# Mutating a nanobody against a HicB family protein

The target is a bacterial protein of the HicB family, and the binder is a nanobody (VHH) of 121 residues.

Target sequence: MKQSFTASVWQEEGLFVAQCLEVDIASQGETEEEALVNLKEAMELHFETPIATVLPEIKKFQAEVSVA

Starting nanobody: QVQLQESGGGLEQPGGSLRLSCATSGVNFISWTLGWYRQAPGKQRELVATFLGVRSTKYADFVEGRFTISRDNAKNTVYLQMNGLRPEDTAVYYCHARRFLGPGRPSEHYWGQGTQVTVSS

Modelled complex:
Amino acid sequence: MKQSFTASVWQEEGLFVAQCLEVDIASQGETEEEALVNLKEAMELHFETPIATVLPEIKKFQAEVSVA
Amino acid sequence: QVQLQESGGGLEQPGGSLRLSCATSGVNFISWTLGWYRQAPGKQRELVATFLGVRSTKYADFVEGRFTISRDNAKNTVYLQMNGLRPEDTAVYYCHARRFLGPGRPSEHYWGQGTQVTVSS
């Protein structure tokens, strides 16, 4: 069964890092695409064993903020 | 508690082979980045080989295809197969684990105690 996940992607020490927001799994790559492919593989391996996992719901909201 | 324990170092002749092992505990073996570094006397610690994901890898240029990093996920163990050893490969070899904490937060680095590799000239 396919399921959607959300990744945060940034650079650290010359490599791209992709970290899943819903579960604590990250991977790296020399490009953003490579980091995301590696994250996908790590996620698929993590979920190979049937594990009941409560996934967080990601919601957007607005706030009025003051900037000095 | 994170523990990284290297083994398999020793004395070898040029052209010889060694296989290093790193047994890990307290590590998220799927998520954390695992690899090997080395430090020769009077030099800074340098990357040898690392996983970027569960299969994807990166090697330092000086490896020149002579070393292979591998892993056994069931045993939480990382290996470095070293072939074609040269005197300049003489160093203490360290197992390394890296945990990412998110953007804007420096990753955590964990090191084993090291295993000595000596290649006689």

Residues are numbered sequentially along each chain, not by an antibody scheme. The site on the target spans strands carrying Trp10, Val17, Gln19 and Ala26 to Gly29, and a helical surface carrying Ala42 and Leu45. It is rich in acidic residues, including Glu12, Glu13, Asp24, Glu30, Glu34 and Glu41.

All structures and outcomes here are computed predictions, and none is confirmed by experiment. Each mutant is built on and compared with the reference, the best design so far, beginning with the starting nanobody.

## 1. R55K

What happens when R55K exchanges one positive side chain for another in CDR2?

Result: The mutant scores level with the reference. Arg55 forms a salt bridge with target Glu41, whereas lysine only grazes it, so this bridge appears to contribute little.

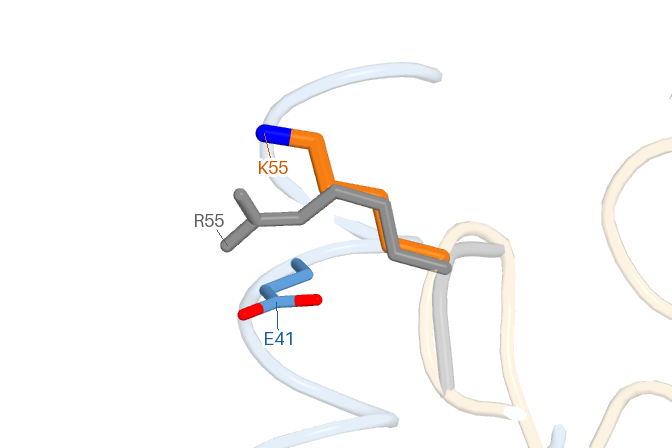
R55K beside target Glu41, with the old side chain in gray, the new one in orange and target residues in blue. Each close-up shows one of several predicted models, with close polar atoms joined by dashes; some don't hold up in repeat predictions, and the text doesn't count them.

## 2. F100G

How does the design respond when F100G removes an aromatic ring from CDR3?

Result: It is predicted to bind far worse. Phe100 rests against target Glu12, Val17 and Gln28, and its backbone hydrogen-bonds to Gln19. With glycine, the nanobody cannot be placed reliably. Lost packing and a floppier loop are both plausible causes.

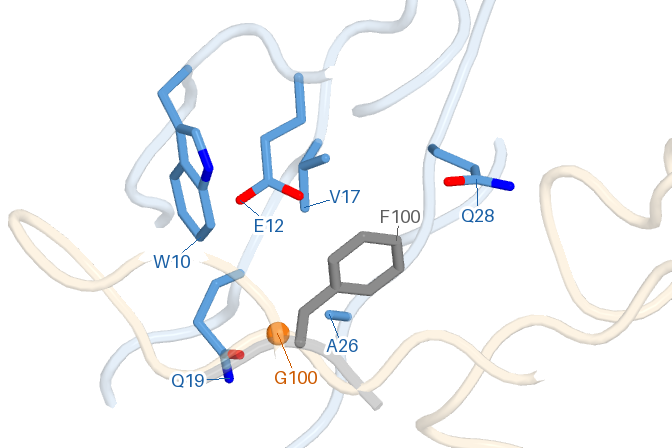
F100G among target Trp10, Glu12, Val17, Gln19 and Gln28.

## 3. F100N and S107D

What comes of combining F100N and S107D in CDR3?

Result: The pair scores below the reference. Asn100 keeps the contact with target Val17 and the backbone bond to Gln19, but loses the packing against Glu12 and Gln28. Binder Asp107 puts a negative charge near target Glu12. Either could hurt, despite a new salt bridge from binder Arg99 to target Asp24.

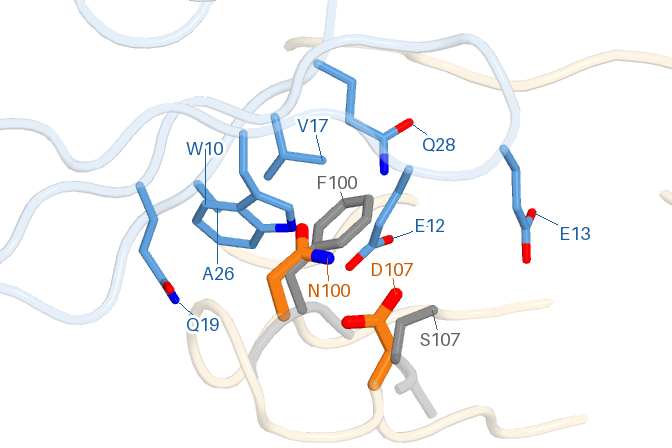
F100N and S107D near target Glu12, Glu13, Val17, Gln19 and Gln28.

## 4. G102P

What is the effect of stiffening CDR3 with G102P?

Result: Predicted binding is worse. Gly102 lightly touches target Trp10 and Gln19, while proline makes no lasting contact. Binder Ile30 gains packing against target Ile25, but binder Phe100 loses its backbone bond to target Gln19, suggesting that proline distorts the loop.

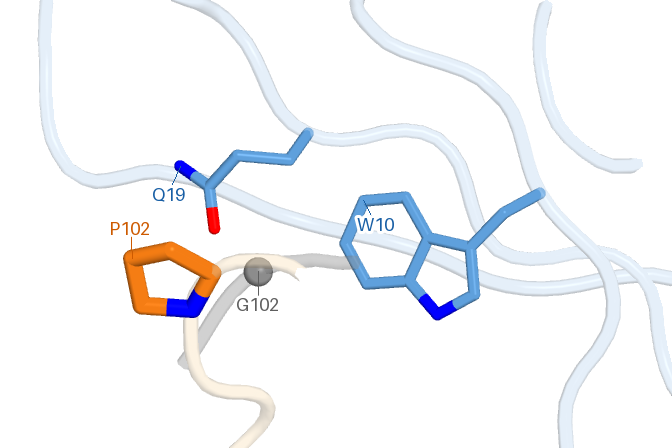
G102P beside target Trp10 and Gln19.

## 5. V54P and G102P

What if G102P comes with V54P in CDR2?

Result: This mutant scores far below the reference. Val54 sits against Glu41, Ala42 and Leu45 on the target helix, and the mutant has no dependable modelled position. The drop exceeds that of G102P alone, so Pro54 probably adds harm, perhaps by constraining the CDR2 backbone.

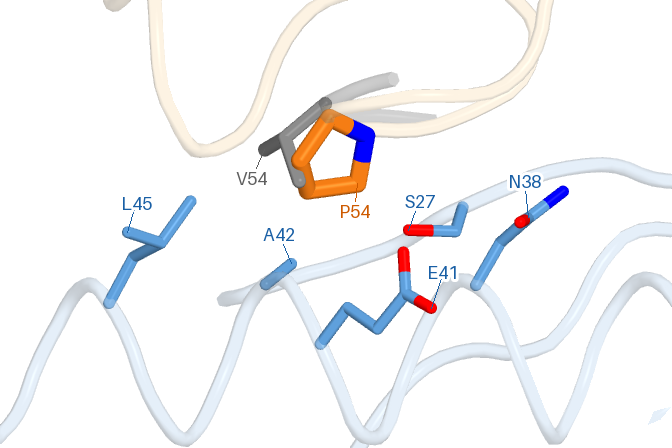
V54P near target Asn38, Glu41, Ala42 and Leu45.

## 6. G53S

How does G53S, which adds a small side chain to CDR2, fare?

Result: It is predicted to bind worse. Gly53 skims target Ser27 and Asn38, and serine packs against Asn38. Some contacts appear elsewhere, but binder Thr33 loses its hydrogen bond to target Gln28, and binder Phe100 loses its hold on target Glu12 and Gln19. The added bulk may shift the whole nanobody.

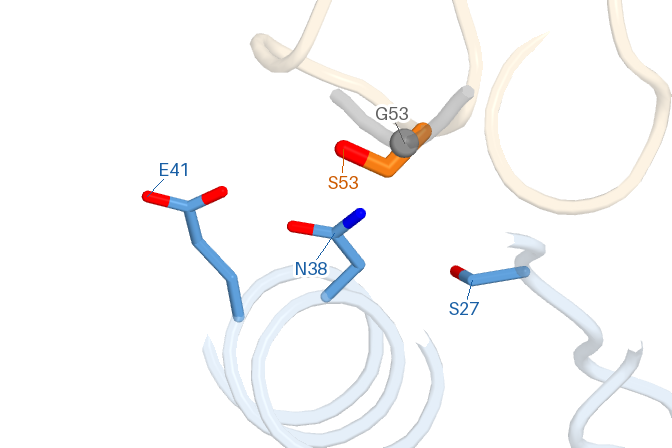
G53S beside target Ser27, Asn38 and Glu41.

## 7. R55K and S107P

What does R55K do together with S107P in CDR3?

Result: The combination scores below the reference. Pro107 packs against target Glu12, which serine only brushes. However, binder Arg98 trades its salt bridge with target Glu12 for a hydrogen bond to Gln28, and binder Phe100 loses its bond to target Gln19. Since R55K alone is neutral, proline is the likelier cause.

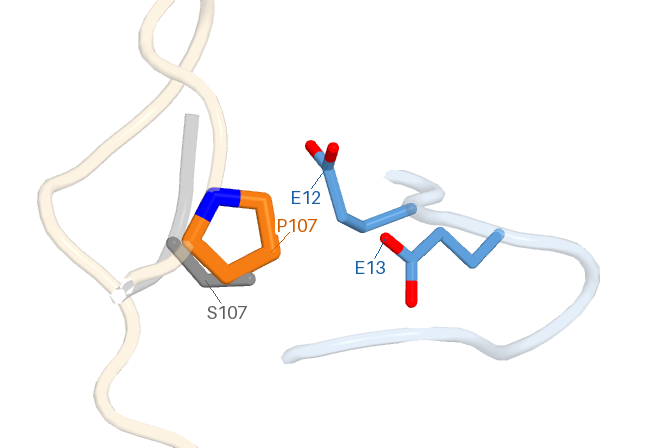
S107P beside target Glu12 and Glu13.

## 8. L52E and H109Y

What follows from L52E in CDR2 and H109Y in CDR3?

Result: The mutant is predicted to bind worse. Glu52 keeps leucine's backbone bond and packing with target Gln28, but brings a like charge near Glu30. Binder Tyr109 gains a hydrogen bond to target Glu13, while binder Ser56 and Phe100 lose theirs to target Glu34 and Gln19. Repulsion may contribute, though neither mutation is tested alone.

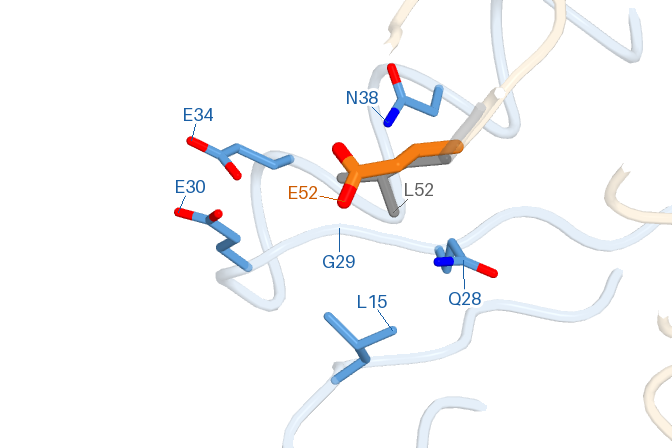
L52E near target Leu15, Gln28, Glu30 and Glu34.

## 9. R55D and R98Q

How do R55D in CDR2 and R98Q in CDR3 change the prediction?

Result: Together they score below the reference. Asp55 loses the salt bridge to target Glu41, and binder Gln98 loses those to target Glu12 and Glu13. Binder Ser31 also gives up its bond to target Ala26. Poorer charge matching with this acidic site is possible, but the two effects cannot be separated.

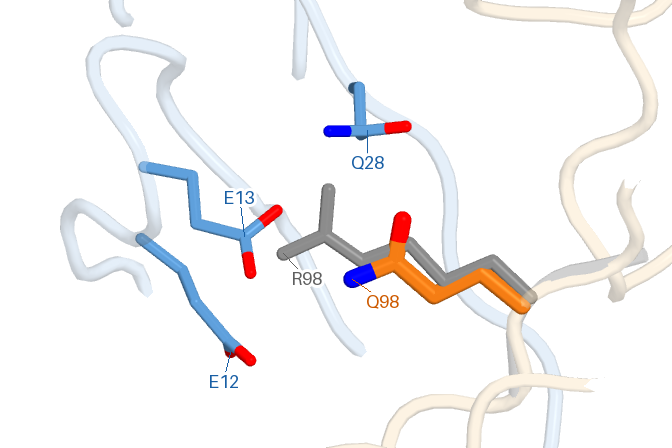
R98Q beside target Glu12, Glu13 and Gln28.

## 10. S31G

What happens when S31G removes a side chain from CDR1?

Result: The mutant scores above the reference and replaces it, so S31G carries forward. Ser31 packs against target Ile25 and hydrogen-bonds to the Ala26 backbone, whereas glycine bonds to Ala26 backbone to backbone. Binder Trp32 and Arg99 gain contacts with target Asp24, although binder Thr33 loses its bond to target Gln28. Glycine probably lets the loop lie closer to the strand.

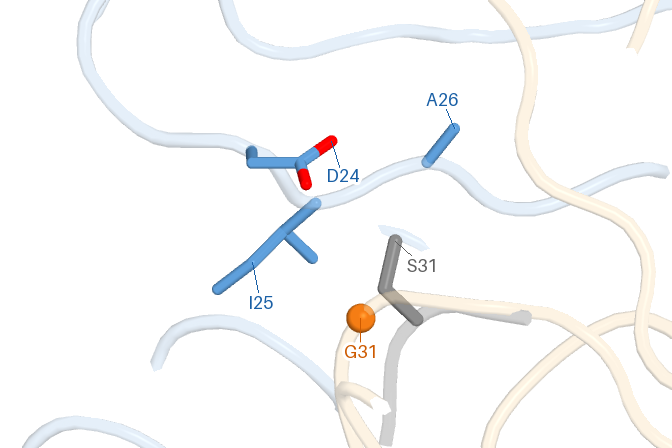
S31G beside target Asp24, Ile25 and Ala26.

## 11. R55L and F100L

What is the outcome of placing leucines in CDR2 and CDR3 with R55L and F100L?

Result: Predicted binding is far worse. In the reference, Arg55 pairs with target Glu41, and binder Phe100 nestles among target Trp10, Glu12, Val17, Ala26 and Gln28. The mutant yields no trustworthy arrangement. Loss of the ring is a likely factor given F100G, but R55L may contribute.

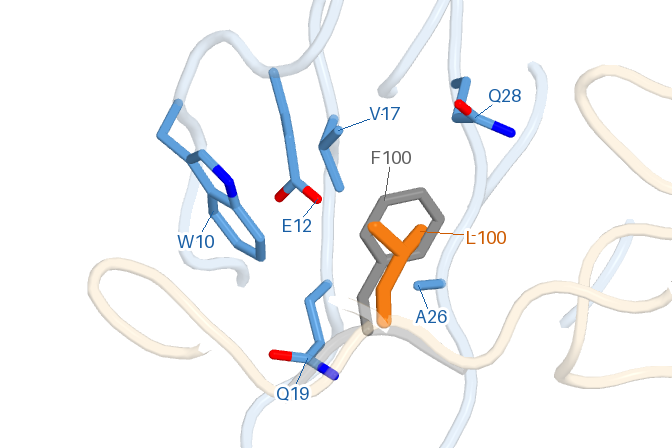
F100L among target Trp10, Glu12, Val17, Ala26 and Gln28.

## 12. V54E and R98L

How does the design fare with V54E in CDR2 and R98L in CDR3?

Result: It is predicted to bind better, and both mutations join S31G in the reference. Glu54 keeps valine's packing against target Leu45, but not Glu41 or Ala42. Binder Leu98 gives up the salt bridges to target Glu12 and Glu13. Meanwhile, the backbone bonding of binder Gly31 moves from target Ala26 to Ser27 and Gln28. The local losses do not explain the gain, which may come from this reseating along the strand.

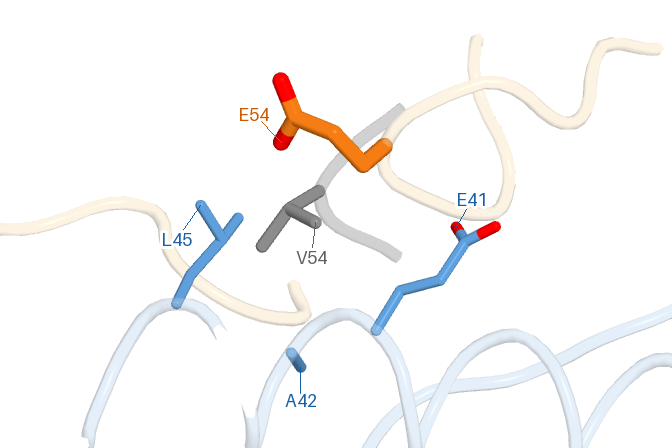
V54E beside target Glu41, Ala42 and Leu45.

## 13. L98R

What if L98R restores the CDR3 arginine while Glu54 stays?

Result: The mutant scores far below the reference. Arg98 forms a salt bridge with target Glu13, which leucine hardly reaches, but binder Gly31 and Leu101 lose backbone bonds to target Ser27 and Gln19. Leu98 therefore matters in this background, perhaps because arginine pulls the nanobody out of register.

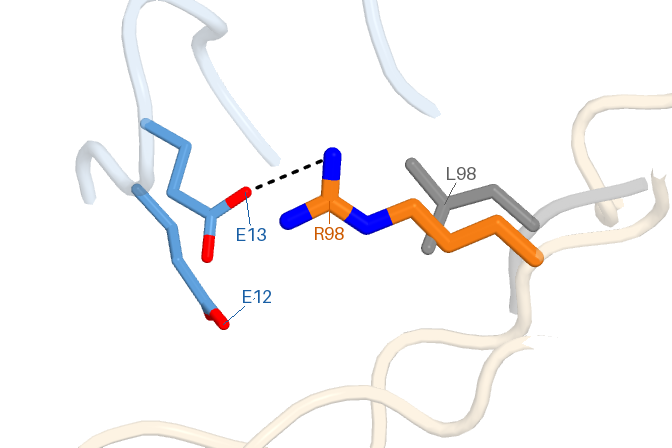
L98R beside target Glu12 and Glu13.

## 14. T33A and G102A

What do the alanines of T33A in CDR1 and G102A in CDR3 change?

Result: Predicted binding is about the same, and the reference stays. Ala33 packs against target Gln28 as threonine does, and binder Ala102 remains at the fringe of target Trp10, Glu12 and Gln19. Both positions seem to accept a small side chain.

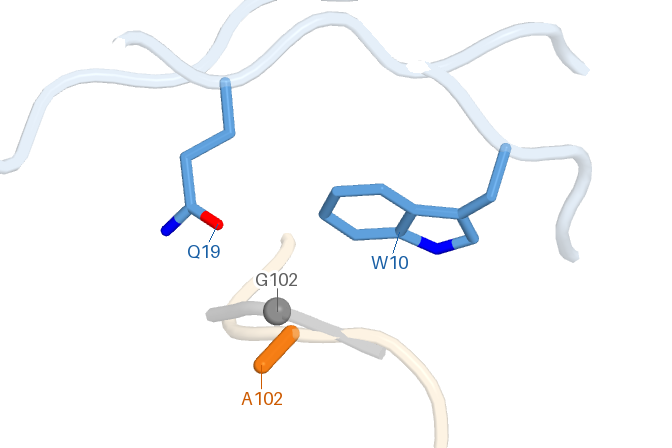
G102A beside target Trp10 and Gln19.

## 15. S107A

What is the effect of removing a CDR3 hydroxyl with S107A?

Result: The mutant roughly ties with the reference and is not kept. Ser107 hydrogen-bonds to target Glu13, while alanine bonds through its backbone to target Glu12. The hydroxyl appears dispensable.

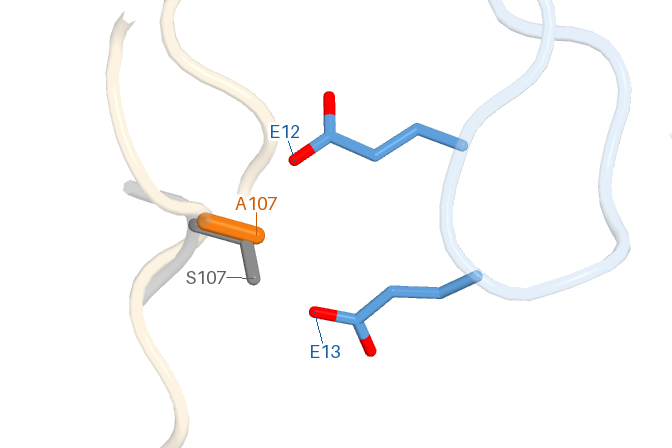
S107A beside target Glu12 and Glu13.

## 16. K58T and G102Y

How do K58T in CDR2 and G102Y in CDR3 perform together?

Result: They score below the reference. Lys58 packs against target Glu30 and forms a salt bridge with it, where threonine offers only a hydrogen bond. Binder Tyr102 gains packing against target Gln19, but binder Gly31 loses its bond to target Ser27. The lost charge or the added bulk could be responsible.

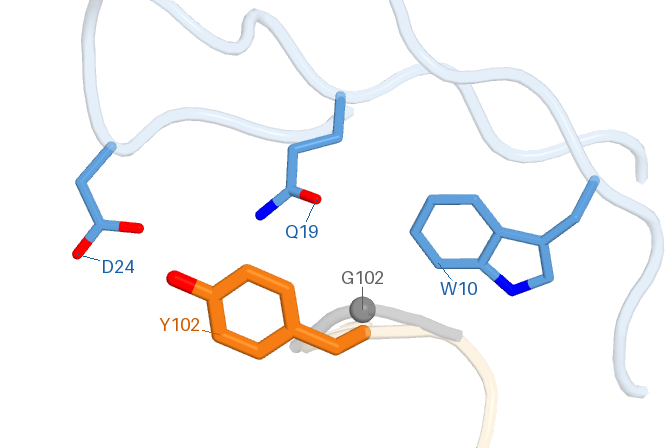
G102Y near target Trp10, Gln19 and Asp24.

## 17. L52W and S107Y

What happens when L52W and S107Y bring aromatic rings to CDR2 and CDR3?

Result: The design is predicted to bind far worse. Leu52 lies against target Leu15 and Gly29, with backbone bonds to Ser27 and Gln28, and binder Ser107 bonds to target Glu13. Crowding is plausible, but the mutant has no reliable placement from which to judge.

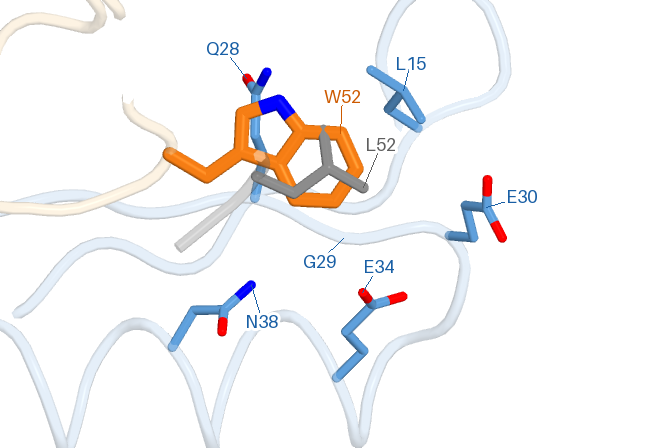
L52W near target Leu15, Gln28, Gly29 and Glu30.

## 18. G31S

What does returning serine to CDR1 with G31S do?

Result: This mutant scores far below the reference. Gly31 makes backbone bonds to target Ser27 and Gln28, whereas serine engages target Asp24 instead. Binder Ile30 and Leu52 lose their packing against target Leu45 and Leu15. Even a small side chain here seems to displace the nanobody, in agreement with S31G.

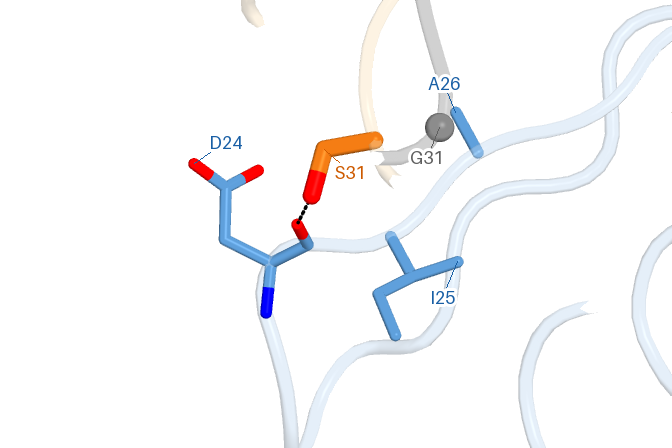
G31S near target Asp24, Ile25 and Ala26, with the old binder superimposed on the new pose.

## 19. R55S and R105E

What comes of replacing arginines through R55S in CDR2 and R105E in CDR3?

Result: Predicted binding is essentially unchanged, and the reference stands. Before and after, binder positions 55 and 105 only skim target Glu41 and Glu12, respectively, which may explain the tolerance. Binder Gly31 loses its bond to target Ser27 at no evident cost, so that bond alone does not seem decisive.

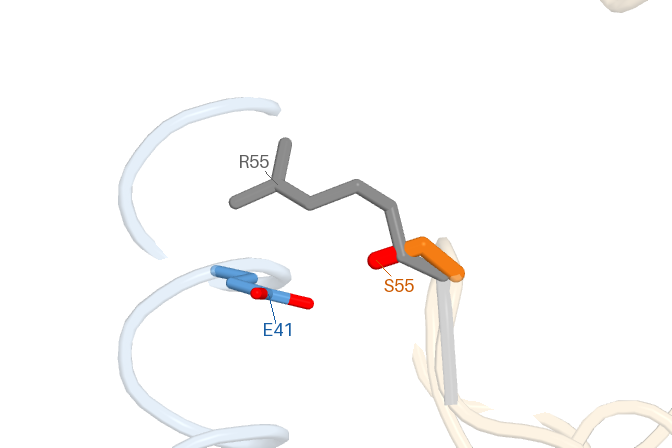
R55S beside target Glu41.

## The final design

The best design is mutant 12, which carries S31G, V54E and R98L. It is predicted to bind far better than the starting nanobody, with moderate confidence in the modelled interface.

Final sequence: QVQLQESGGGLEQPGGSLRLSCATSGVNFIGWTLGWYRQAPGKQRELVATFLGERSTKYADFVEGRFTISRDNAKNTVYLQMNGLRPEDTAVYYCHALRFLGPGRPSEHYWGQGTQVTVSS

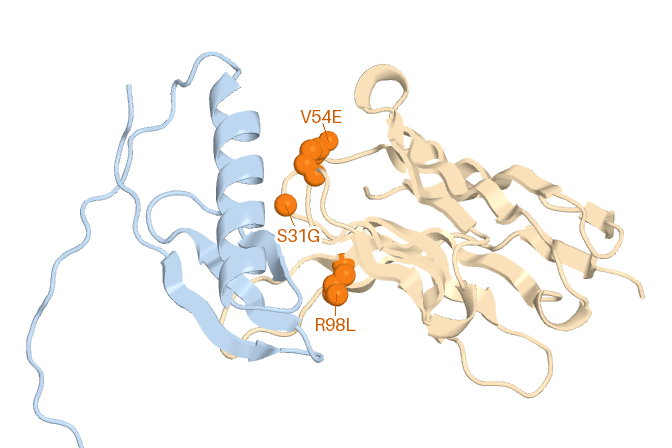
The final complex, with the target in pale blue, the binder in pale orange and side chains that differ from the start as orange spheres.

## What this target wants from a binder

The predictions favor close backbone contact with target Ser27 and Gln28, supplied by binder Gly31 and Leu52. Glycine is preferred to serine at binder position 31, and in the starting design at position 53 too. They also favor a large aromatic side chain at binder position 100, where phenylalanine covers the target surface around Leu15, Val17 and Gln28. Alongside binder Glu54, position 98 does far better as leucine than as arginine, although Glu54 has no demonstrated benefit of its own.

Around this core, binder Ile30 and Glu54 meet the target helix at Leu45, binder Pro103 rests on target Trp10, and the CDR3 backbone bonds to target Gln19. Binder Lys58 and Arg99 pair with target Glu30 and Asp24. Positive charge is not rewarded everywhere on this acidic site, however, and binder positions 55 and 105 tolerate losing it together.

The predictions argue against shrinking Phe100 or placing proline at binder position 102, and probably at 54 or 107. Evidence from paired mutations also cautions against an acidic or very bulky residue at binder position 52. Overall, they favor side chains that let the loops settle against the target strands over those that merely add a local contact.